The target was an EthD domain-containing protein from Streptomyces, of which the sequence used here may represent a single domain. Its binding site combined a largely aromatic pocket, lined by helix and strand residues, with a polar helical surface and charged loops at the rim.

Target sequence: MSEGDLVGESLYVRFQGTRRSPRGHFPGIFALANGLAREGRLSAEQYRFWRAGNDWYDAHYTNPSHVDPTVYDRDLNPGAVAWFKTSAVRLIERVDGYLELLAAHDVDCERVESTDPGKIIYEDDEQVVVVPWQSDSPRGMVRQPNGPEETPPA

The binder was a nanobody of 120 residues, with the starting sequence: QVQLQESGGGLVQAGGSLRLSCAASGSNIGILKMGWYRQAPGKQRELVAHSNSSGNTKYADSVKGRFTISRDNAKNTVYLQMNSLKPEDTAVYYCNANLAFGIDPGDGYWGQGTQVTVSS

Residues are numbered sequentially along each chain, not by an antibody scheme. All structures and binding effects described here were computed, and none was measured.

In the starting model, the binder's third complementarity-determining region (CDR3) placed Phe101 and Ile103 against target Phe30 and neighbouring aromatic residues, while its Asp104 formed a salt bridge with target Arg14. Each mutant was made from, and compared with, the best design up to that point, termed the reference.

## Mutant 1

With serine 54 changed to alanine and leucine 99 to tyrosine, binding was expected to stay level with the reference. In CDR3, Tyr99 kept the backbone hydrogen bond to target Asn34 and added packing against Asn34 and Arg38. In CDR2, alanine lacked the hydroxyl that had bonded to target Asp55. Gain and loss may have cancelled, and neither replacement was kept.

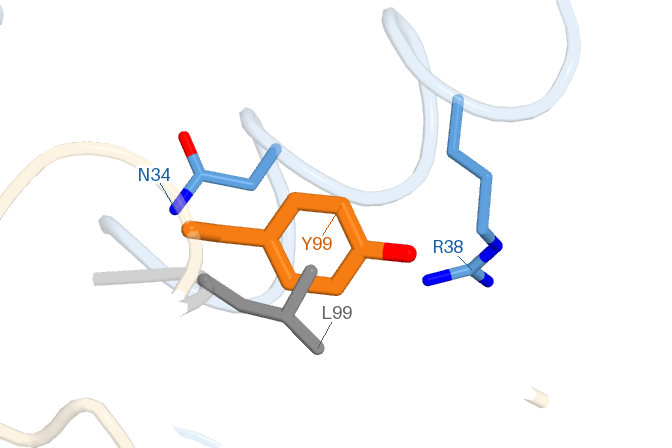
Leucine 99 to tyrosine, with the old side chain in gray, the new in orange, and target Asn34 and Arg38 in blue. Each close-up shows one of several predicted models, with close polar atoms joined by dashes; only those that persist from model to model count as bonds in the text.

## Mutant 2

Changing phenylalanine 101 to tyrosine and aspartate 104 to tryptophan likely made the nanobody a looser binder than the reference. The mutant could not be placed reliably, so its contacts were unknown. Tryptophan could not reproduce the salt bridge to target Arg14, a plausible cost, although the two CDR3 replacements were not separated.

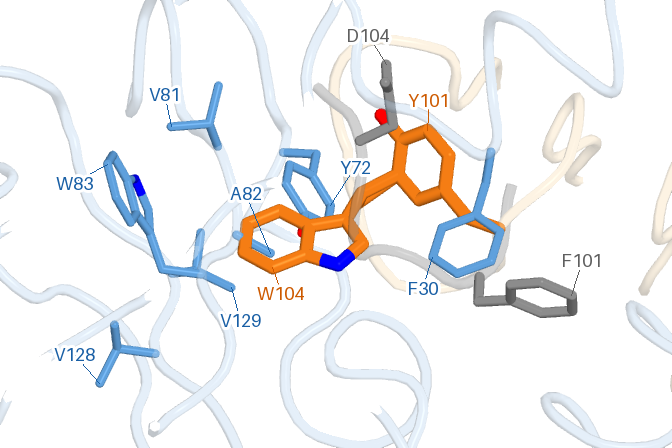
Phenylalanine 101 to tyrosine and aspartate 104 to tryptophan, overlaid on the earlier pose near target Phe30, Tyr72 and Trp83.

## Mutant 3

The mutant combining lysine 33 to asparagine and isoleucine 103 to tryptophan was predicted to bind more strongly than the reference. Trp103 retained isoleucine's packing against target Phe30, Ala82 and Phe84, reached Arg14, and formed a backbone-to-backbone hydrogen bond with Ala82. In CDR1, Asn33 gave up lysine's salt bridge to target Asp58. Better filling of the pocket by the large indole ring was a reasonable but unisolated explanation. Both replacements were carried forward.

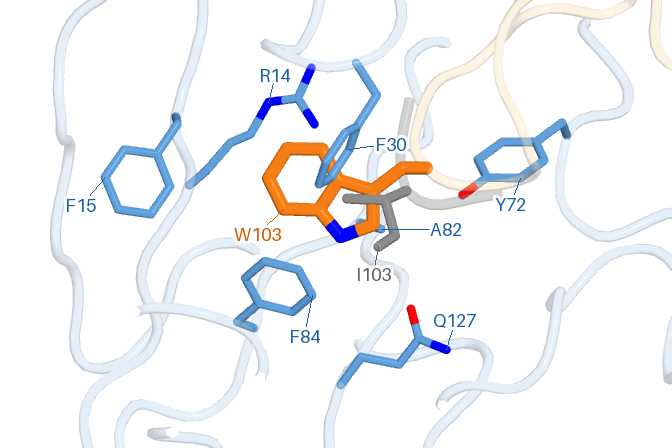
Isoleucine 103 to tryptophan, among target Arg14, Phe30, Ala82 and Phe84.

## Mutant 4

Modelling suggested that, on changing glycine 102 to valine, the binder retained its affinity. This CDR3 position exchanged a backbone hydrogen bond to target Tyr72 for packing against the same residue. The trade appeared roughly even, and glycine stayed.

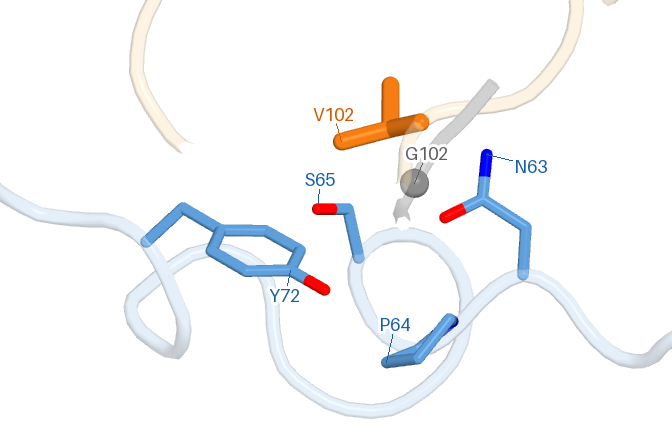
Glycine 102 to valine, beside target Asn63 and Tyr72.

## Mutant 5

Once phenylalanine 101 was changed to glycine and proline 105 to valine, binding was expected to match the reference. Gly101 lost the ring's contacts with target Phe30, Asn54, Tyr57 and Tyr61 and only grazed Asn63. Further along CDR3, Val105 lay against target His25, whereas proline had met Ala80. The ring thus seemed dispensable, unless valine compensated for it. The reference was unchanged.

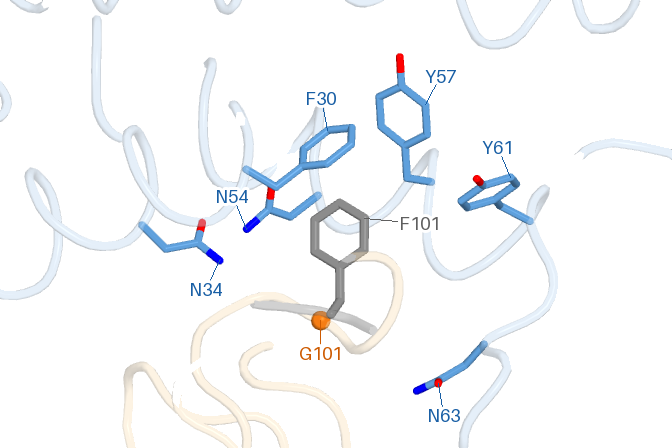
Phenylalanine 101 to glycine, facing target Phe30, Tyr57 and Tyr61.

## Mutant 6

Changing serine 53 to arginine and serine 54 to isoleucine likely left binding neither tighter nor looser. These CDR2 serines had hydrogen-bonded to target Arg51 and Asp55, respectively. Arg53 formed a salt bridge with target Asp55 but also approached the positive Arg51, so repulsion may have offset attraction. Ile54 made only marginal contact, and neither replacement was adopted.

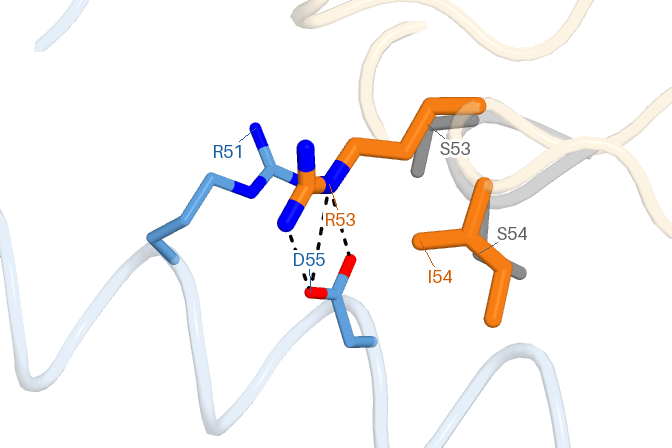
Serine 53 to arginine and serine 54 to isoleucine near target Arg51 and Asp55, with the old binder overlaid on the new pose.

## Mutant 7

For leucine 99 to valine together with aspartate 104 to asparagine, predicted binding was weaker than that of the reference. Leu99 had rested against target Asn34 and Arg38, and Asp104 had paired with target Arg14, but the mutant gave no dependable structure of the complex. Asparagine resembles aspartate without its charge, which suggested that the charge mattered, though the shorter valine could also have contributed.

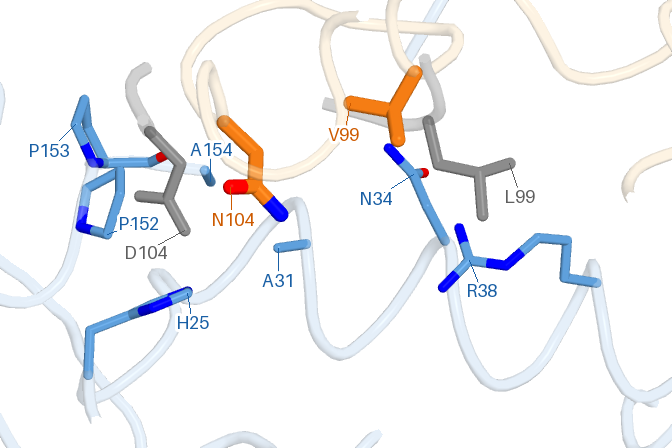
Aspartate 104 to asparagine and leucine 99 to valine, with target His25, Ala31, Asn34 and Arg38.

## Mutant 8

Modelling indicated that the binder kept its affinity on changing phenylalanine 101 to isoleucine. The smaller side chain still met target Phe30 and Tyr57 but no longer Asn54 or Tyr61, while binder Ser53 gained a hydrogen bond to target Asp55. This single replacement suggested that the position did not require an aromatic ring. It was not carried forward.

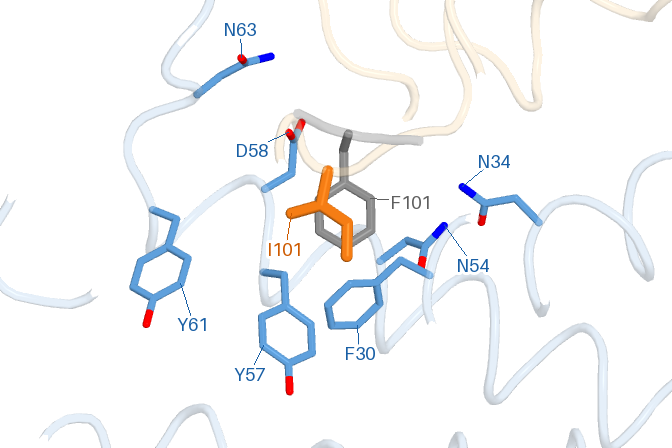
Phenylalanine 101 to isoleucine, near target Phe30, Asn54, Tyr57 and Tyr61.

## Mutant 9

With phenylalanine 101 changed to glycine and aspartate 104 to tyrosine, binding was expected to fall far below the reference. No trustworthy placement emerged. Since Gly101 had been tolerated in mutant 5, albeit with a different partner, suspicion fell on the loss of the carboxylate that engaged target Arg14 and the Gly28 backbone.

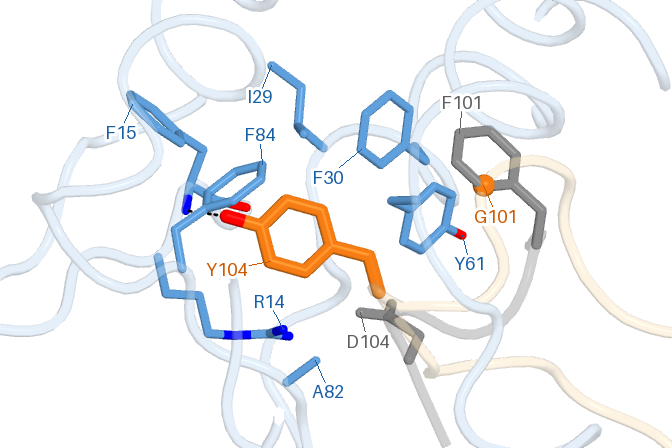
Aspartate 104 to tyrosine and phenylalanine 101 to glycine, with target Arg14, Phe30, Tyr61 and Phe84.

## Mutant 10

Changing lysine 58 to threonine and phenylalanine 101 to glutamate likely made the nanobody a much looser binder. Lys58, in CDR2, had only brushed target His66, whereas Phe101 had occupied an aromatic patch near target Asp58. A negative charge there might be both poorly solvated and repelled. This remained an inference, because the mutant's position was uncertain and Thr58 was not examined alone.

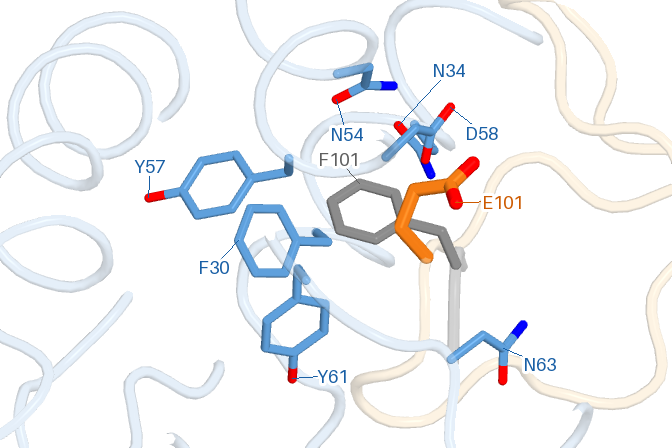
Phenylalanine 101 to glutamate, with target Phe30, Tyr57, Asp58 and Tyr61.

## Mutant 11

The mutant carrying phenylalanine 101 to proline and glycine 106 to aspartate had stronger computed binding than the reference. Pro101 preserved nonpolar contact with target Phe30, Tyr57 and Tyr61 and may have stiffened CDR3. Where glycine had made no lasting contact, Asp106 formed a salt bridge with target Arg23 and a hydrogen bond to His25. Binder Asp107 also gained a hydrogen bond to target Asn34. Either replacement could have contributed, and both entered the reference.

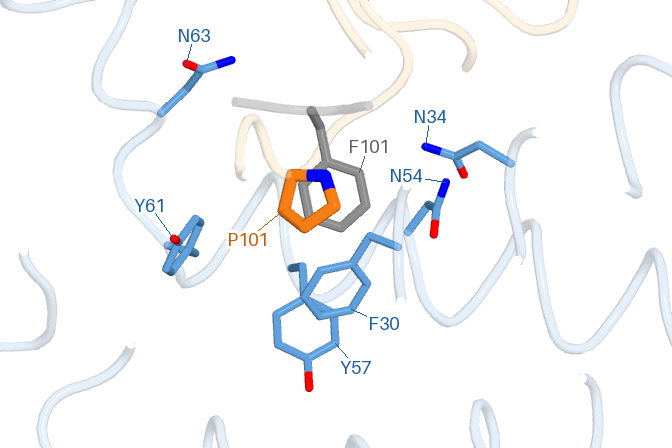
Phenylalanine 101 to proline, beside target Phe30, Tyr57 and Tyr61.

## Mutant 12

Modelling suggested that, on changing proline 101 to arginine and proline 105 to glutamate, the binder lost affinity. Arg101 retained contact with target Tyr61 but not Phe30 or Tyr57. Pro105 had lain against target His25 and Tyr72; glutamate bonded to His25, Arg14 and the Gly28 backbone, while binder Asp104 lost its own bond to that backbone. The new acid may therefore have competed with its neighbour, and removing both prolines may have loosened the loop.

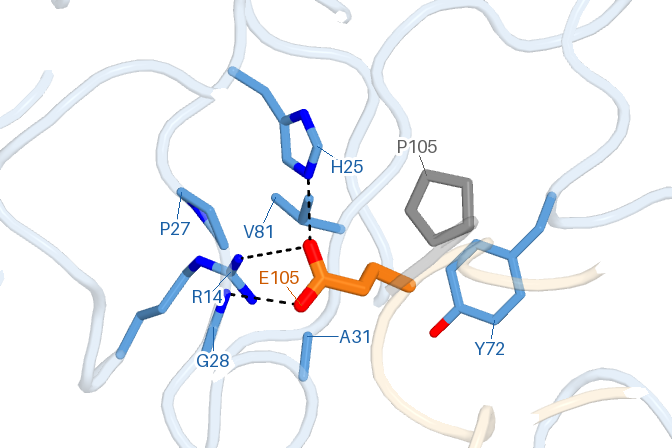
Proline 105 to glutamate, near target Arg14, His25, Pro27 and Gly28.

## Mutant 13

Once alanine 100 was changed to glutamate and aspartate 107 to isoleucine, binding was expected to decrease relative to the reference. Alanine had scarcely engaged the target; Glu100 made backbone hydrogen bonds to target Asn34 and Asn54 but brought a negative charge close to Asp58. Ile107 stayed against target Ala31 but lost the hydrogen bond to Asn34. Either the repulsion or the lost bond could have accounted for the decline.

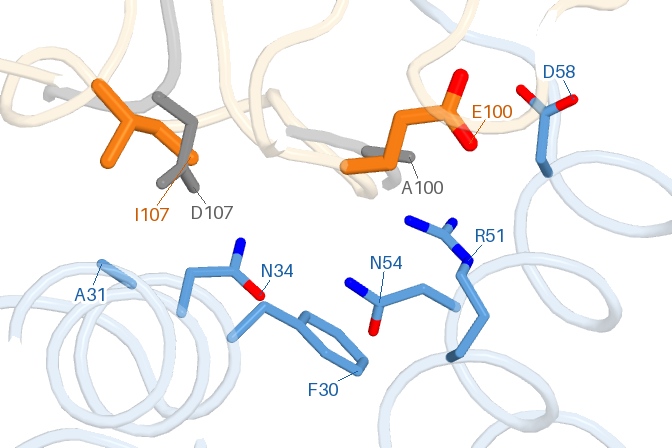
Alanine 100 to glutamate and aspartate 107 to isoleucine, with target Ala31, Asn34, Asn54 and Asp58.

## Mutant 14

Changing leucine 99 to tyrosine, this time alone, likely made the nanobody a far tighter binder than the reference. Leucine had packed against target Asn34 and Arg38. Tyrosine lay against Asn34 and Trp50 and hydrogen-bonded to Arg38, while its backbone bonded to target Arg51 and Asn54. A ring with a polar tip seemed well matched to this mixed surface. Among other adjustments, binder Asn96 gained a hydrogen bond to target His66, and binder Ser54 lost its bond to target Asp55.

Tyr99 was carried forward. Its lack of benefit in mutant 1 may have reflected the earlier CDR3 sequence or the accompanying Ala54.

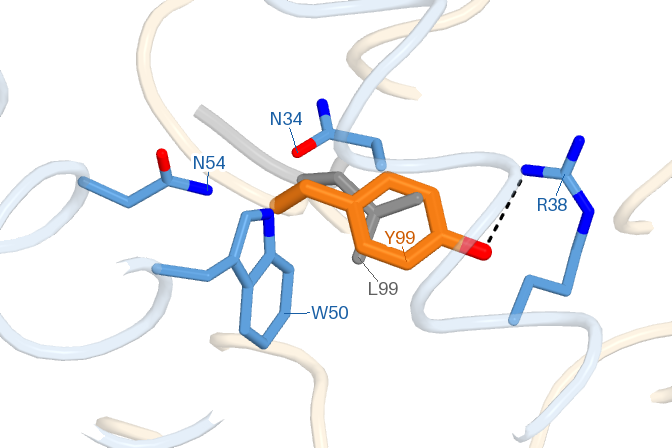
Leucine 99 to tyrosine, among target Asn34, Arg38, Trp50 and Asn54.

## Mutant 15

For tyrosine 99 to methionine with tryptophan 103 to threonine, predicted binding was far weaker than that of the reference. Met99 still met target Asn34 and Trp50 but lost the hydrogen bond to Arg38. Thr103 kept the backbone pairing with target Ala82, yet no longer reached Phe15, Ile29, Trp83 or Phe84. Backbone bonding apparently could not make up for a partly emptied pocket and a missing hydroxyl, whose separate costs were unresolved.

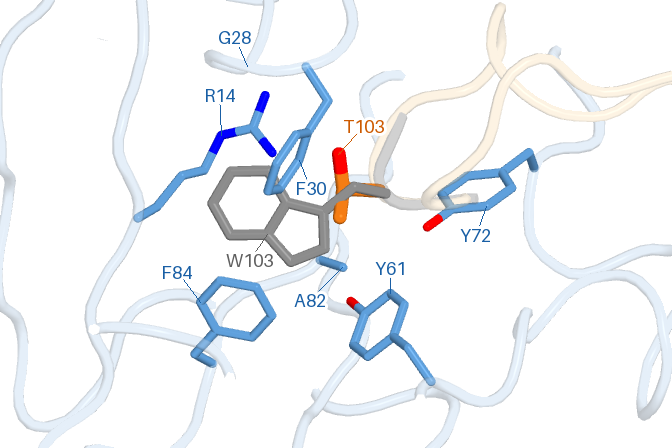
Tryptophan 103 to threonine, with target Arg14, Phe30, Ala82 and Phe84.

## Mutant 16

Modelling indicated that, on changing asparagine 33 to aspartate and aspartate 106 to methionine, the binder lost much of its affinity. Met106 exchanged the salt bridge with target Arg23 for packing against His25 and Pro27. Asn33 had lightly touched target Arg51 and Asp58, whereas aspartate made no persistent contact. The whole binder also shifted, and its framework Tyr37 left target His66. Loss of the charge pair was a plausible cause, though an acid near target Asp58 may have added to it.

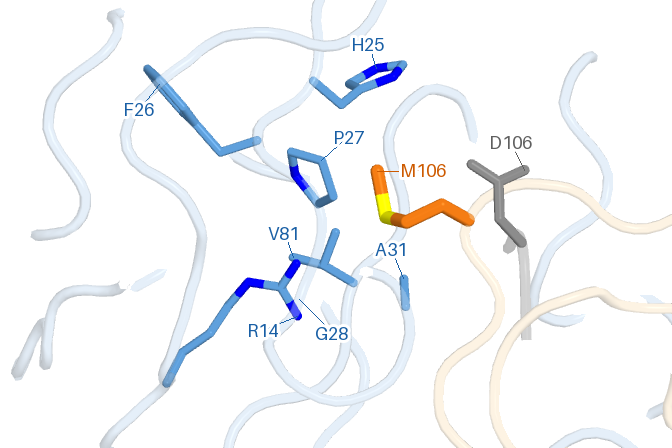
Aspartate 106 to methionine, near target His25 and Pro27.

## Mutant 17

With glycine 102 changed to proline and proline 105 to glycine, binding was expected to drop below the reference. Pro102, which has no amide hydrogen, packed against target Tyr61 and Asn63 but lost the backbone hydrogen bond to Tyr61. Gly105 traded packing against target His25 and Tyr72 for a backbone bond with Ala80. These exchanges did not clearly explain the outcome, and altered loop flexibility may have mattered.

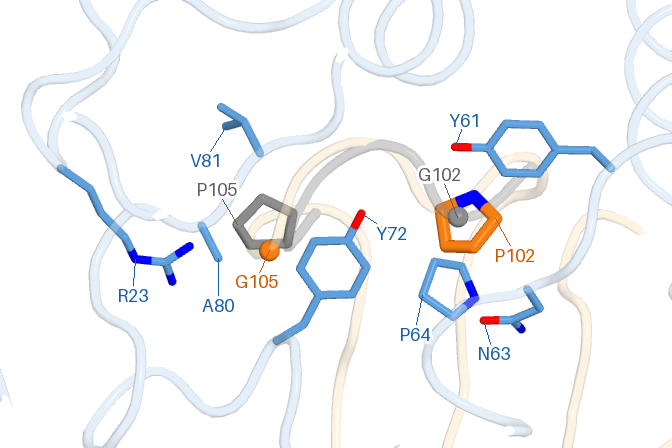
Glycine 102 to proline and proline 105 to glycine, with target Tyr61, Asn63, Tyr72 and Ala80.

## The resulting design and the target's preferences

The best design overall was mutant 14, predicted to bind far more strongly than the starting nanobody through a confidently modelled interface. It carried lysine 33 to asparagine, leucine 99 to tyrosine, phenylalanine 101 to proline, isoleucine 103 to tryptophan and glycine 106 to aspartate.

Final sequence: QVQLQESGGGLVQAGGSLRLSCAASGSNIGILNMGWYRQAPGKQRELVAHSNSSGNTKYADSVKGRFTISRDNAKNTVYLQMNSLKPEDTAVYYCNANYAPGWDPDDGYWGQGTQVTVSS

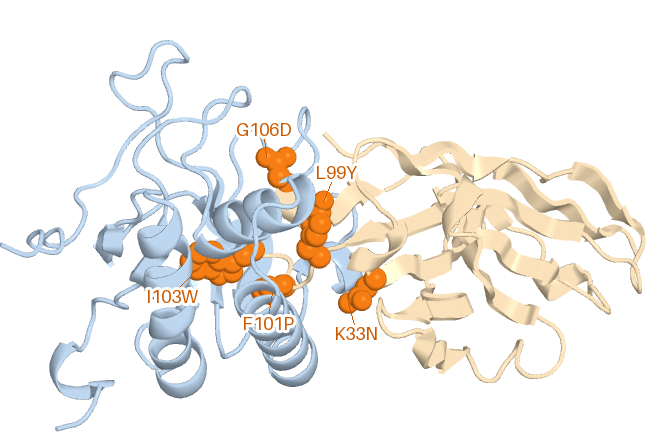
The final complex, with the target in pale blue, the binder in pale orange and side chains that differ from the start as orange spheres.

The predictions favoured an interface carried by CDR3, supported by CDR1 and by framework contacts with target Ser65, His66 and Pro69. The clearest preference was for tyrosine at binder position 99, spanning target Trp50 and Arg38, the only improvement traced to a single replacement. Paired replacements also favoured tryptophan at 103 to fill the pocket around target Phe30 and Phe84, and aspartates at 104 and 106 to meet target Arg14 and Arg23. Binder position 101 accepted several uncharged residues, with proline in the best design, while the CDR2 serines offered no evident gain when replaced.

The predictions disfavoured mutants that removed the binder's aspartate at 104, 106 or 107, shrank Trp103, placed a charge at 101 or an acid at 100, or swapped Gly102 and Pro105, although each of these changes was seen only in a double mutant. Overall, they favoured a loop with nonpolar side chains on the target's aromatic surfaces and acidic ones directed toward its Arg14 and Arg23, away from its Asp58.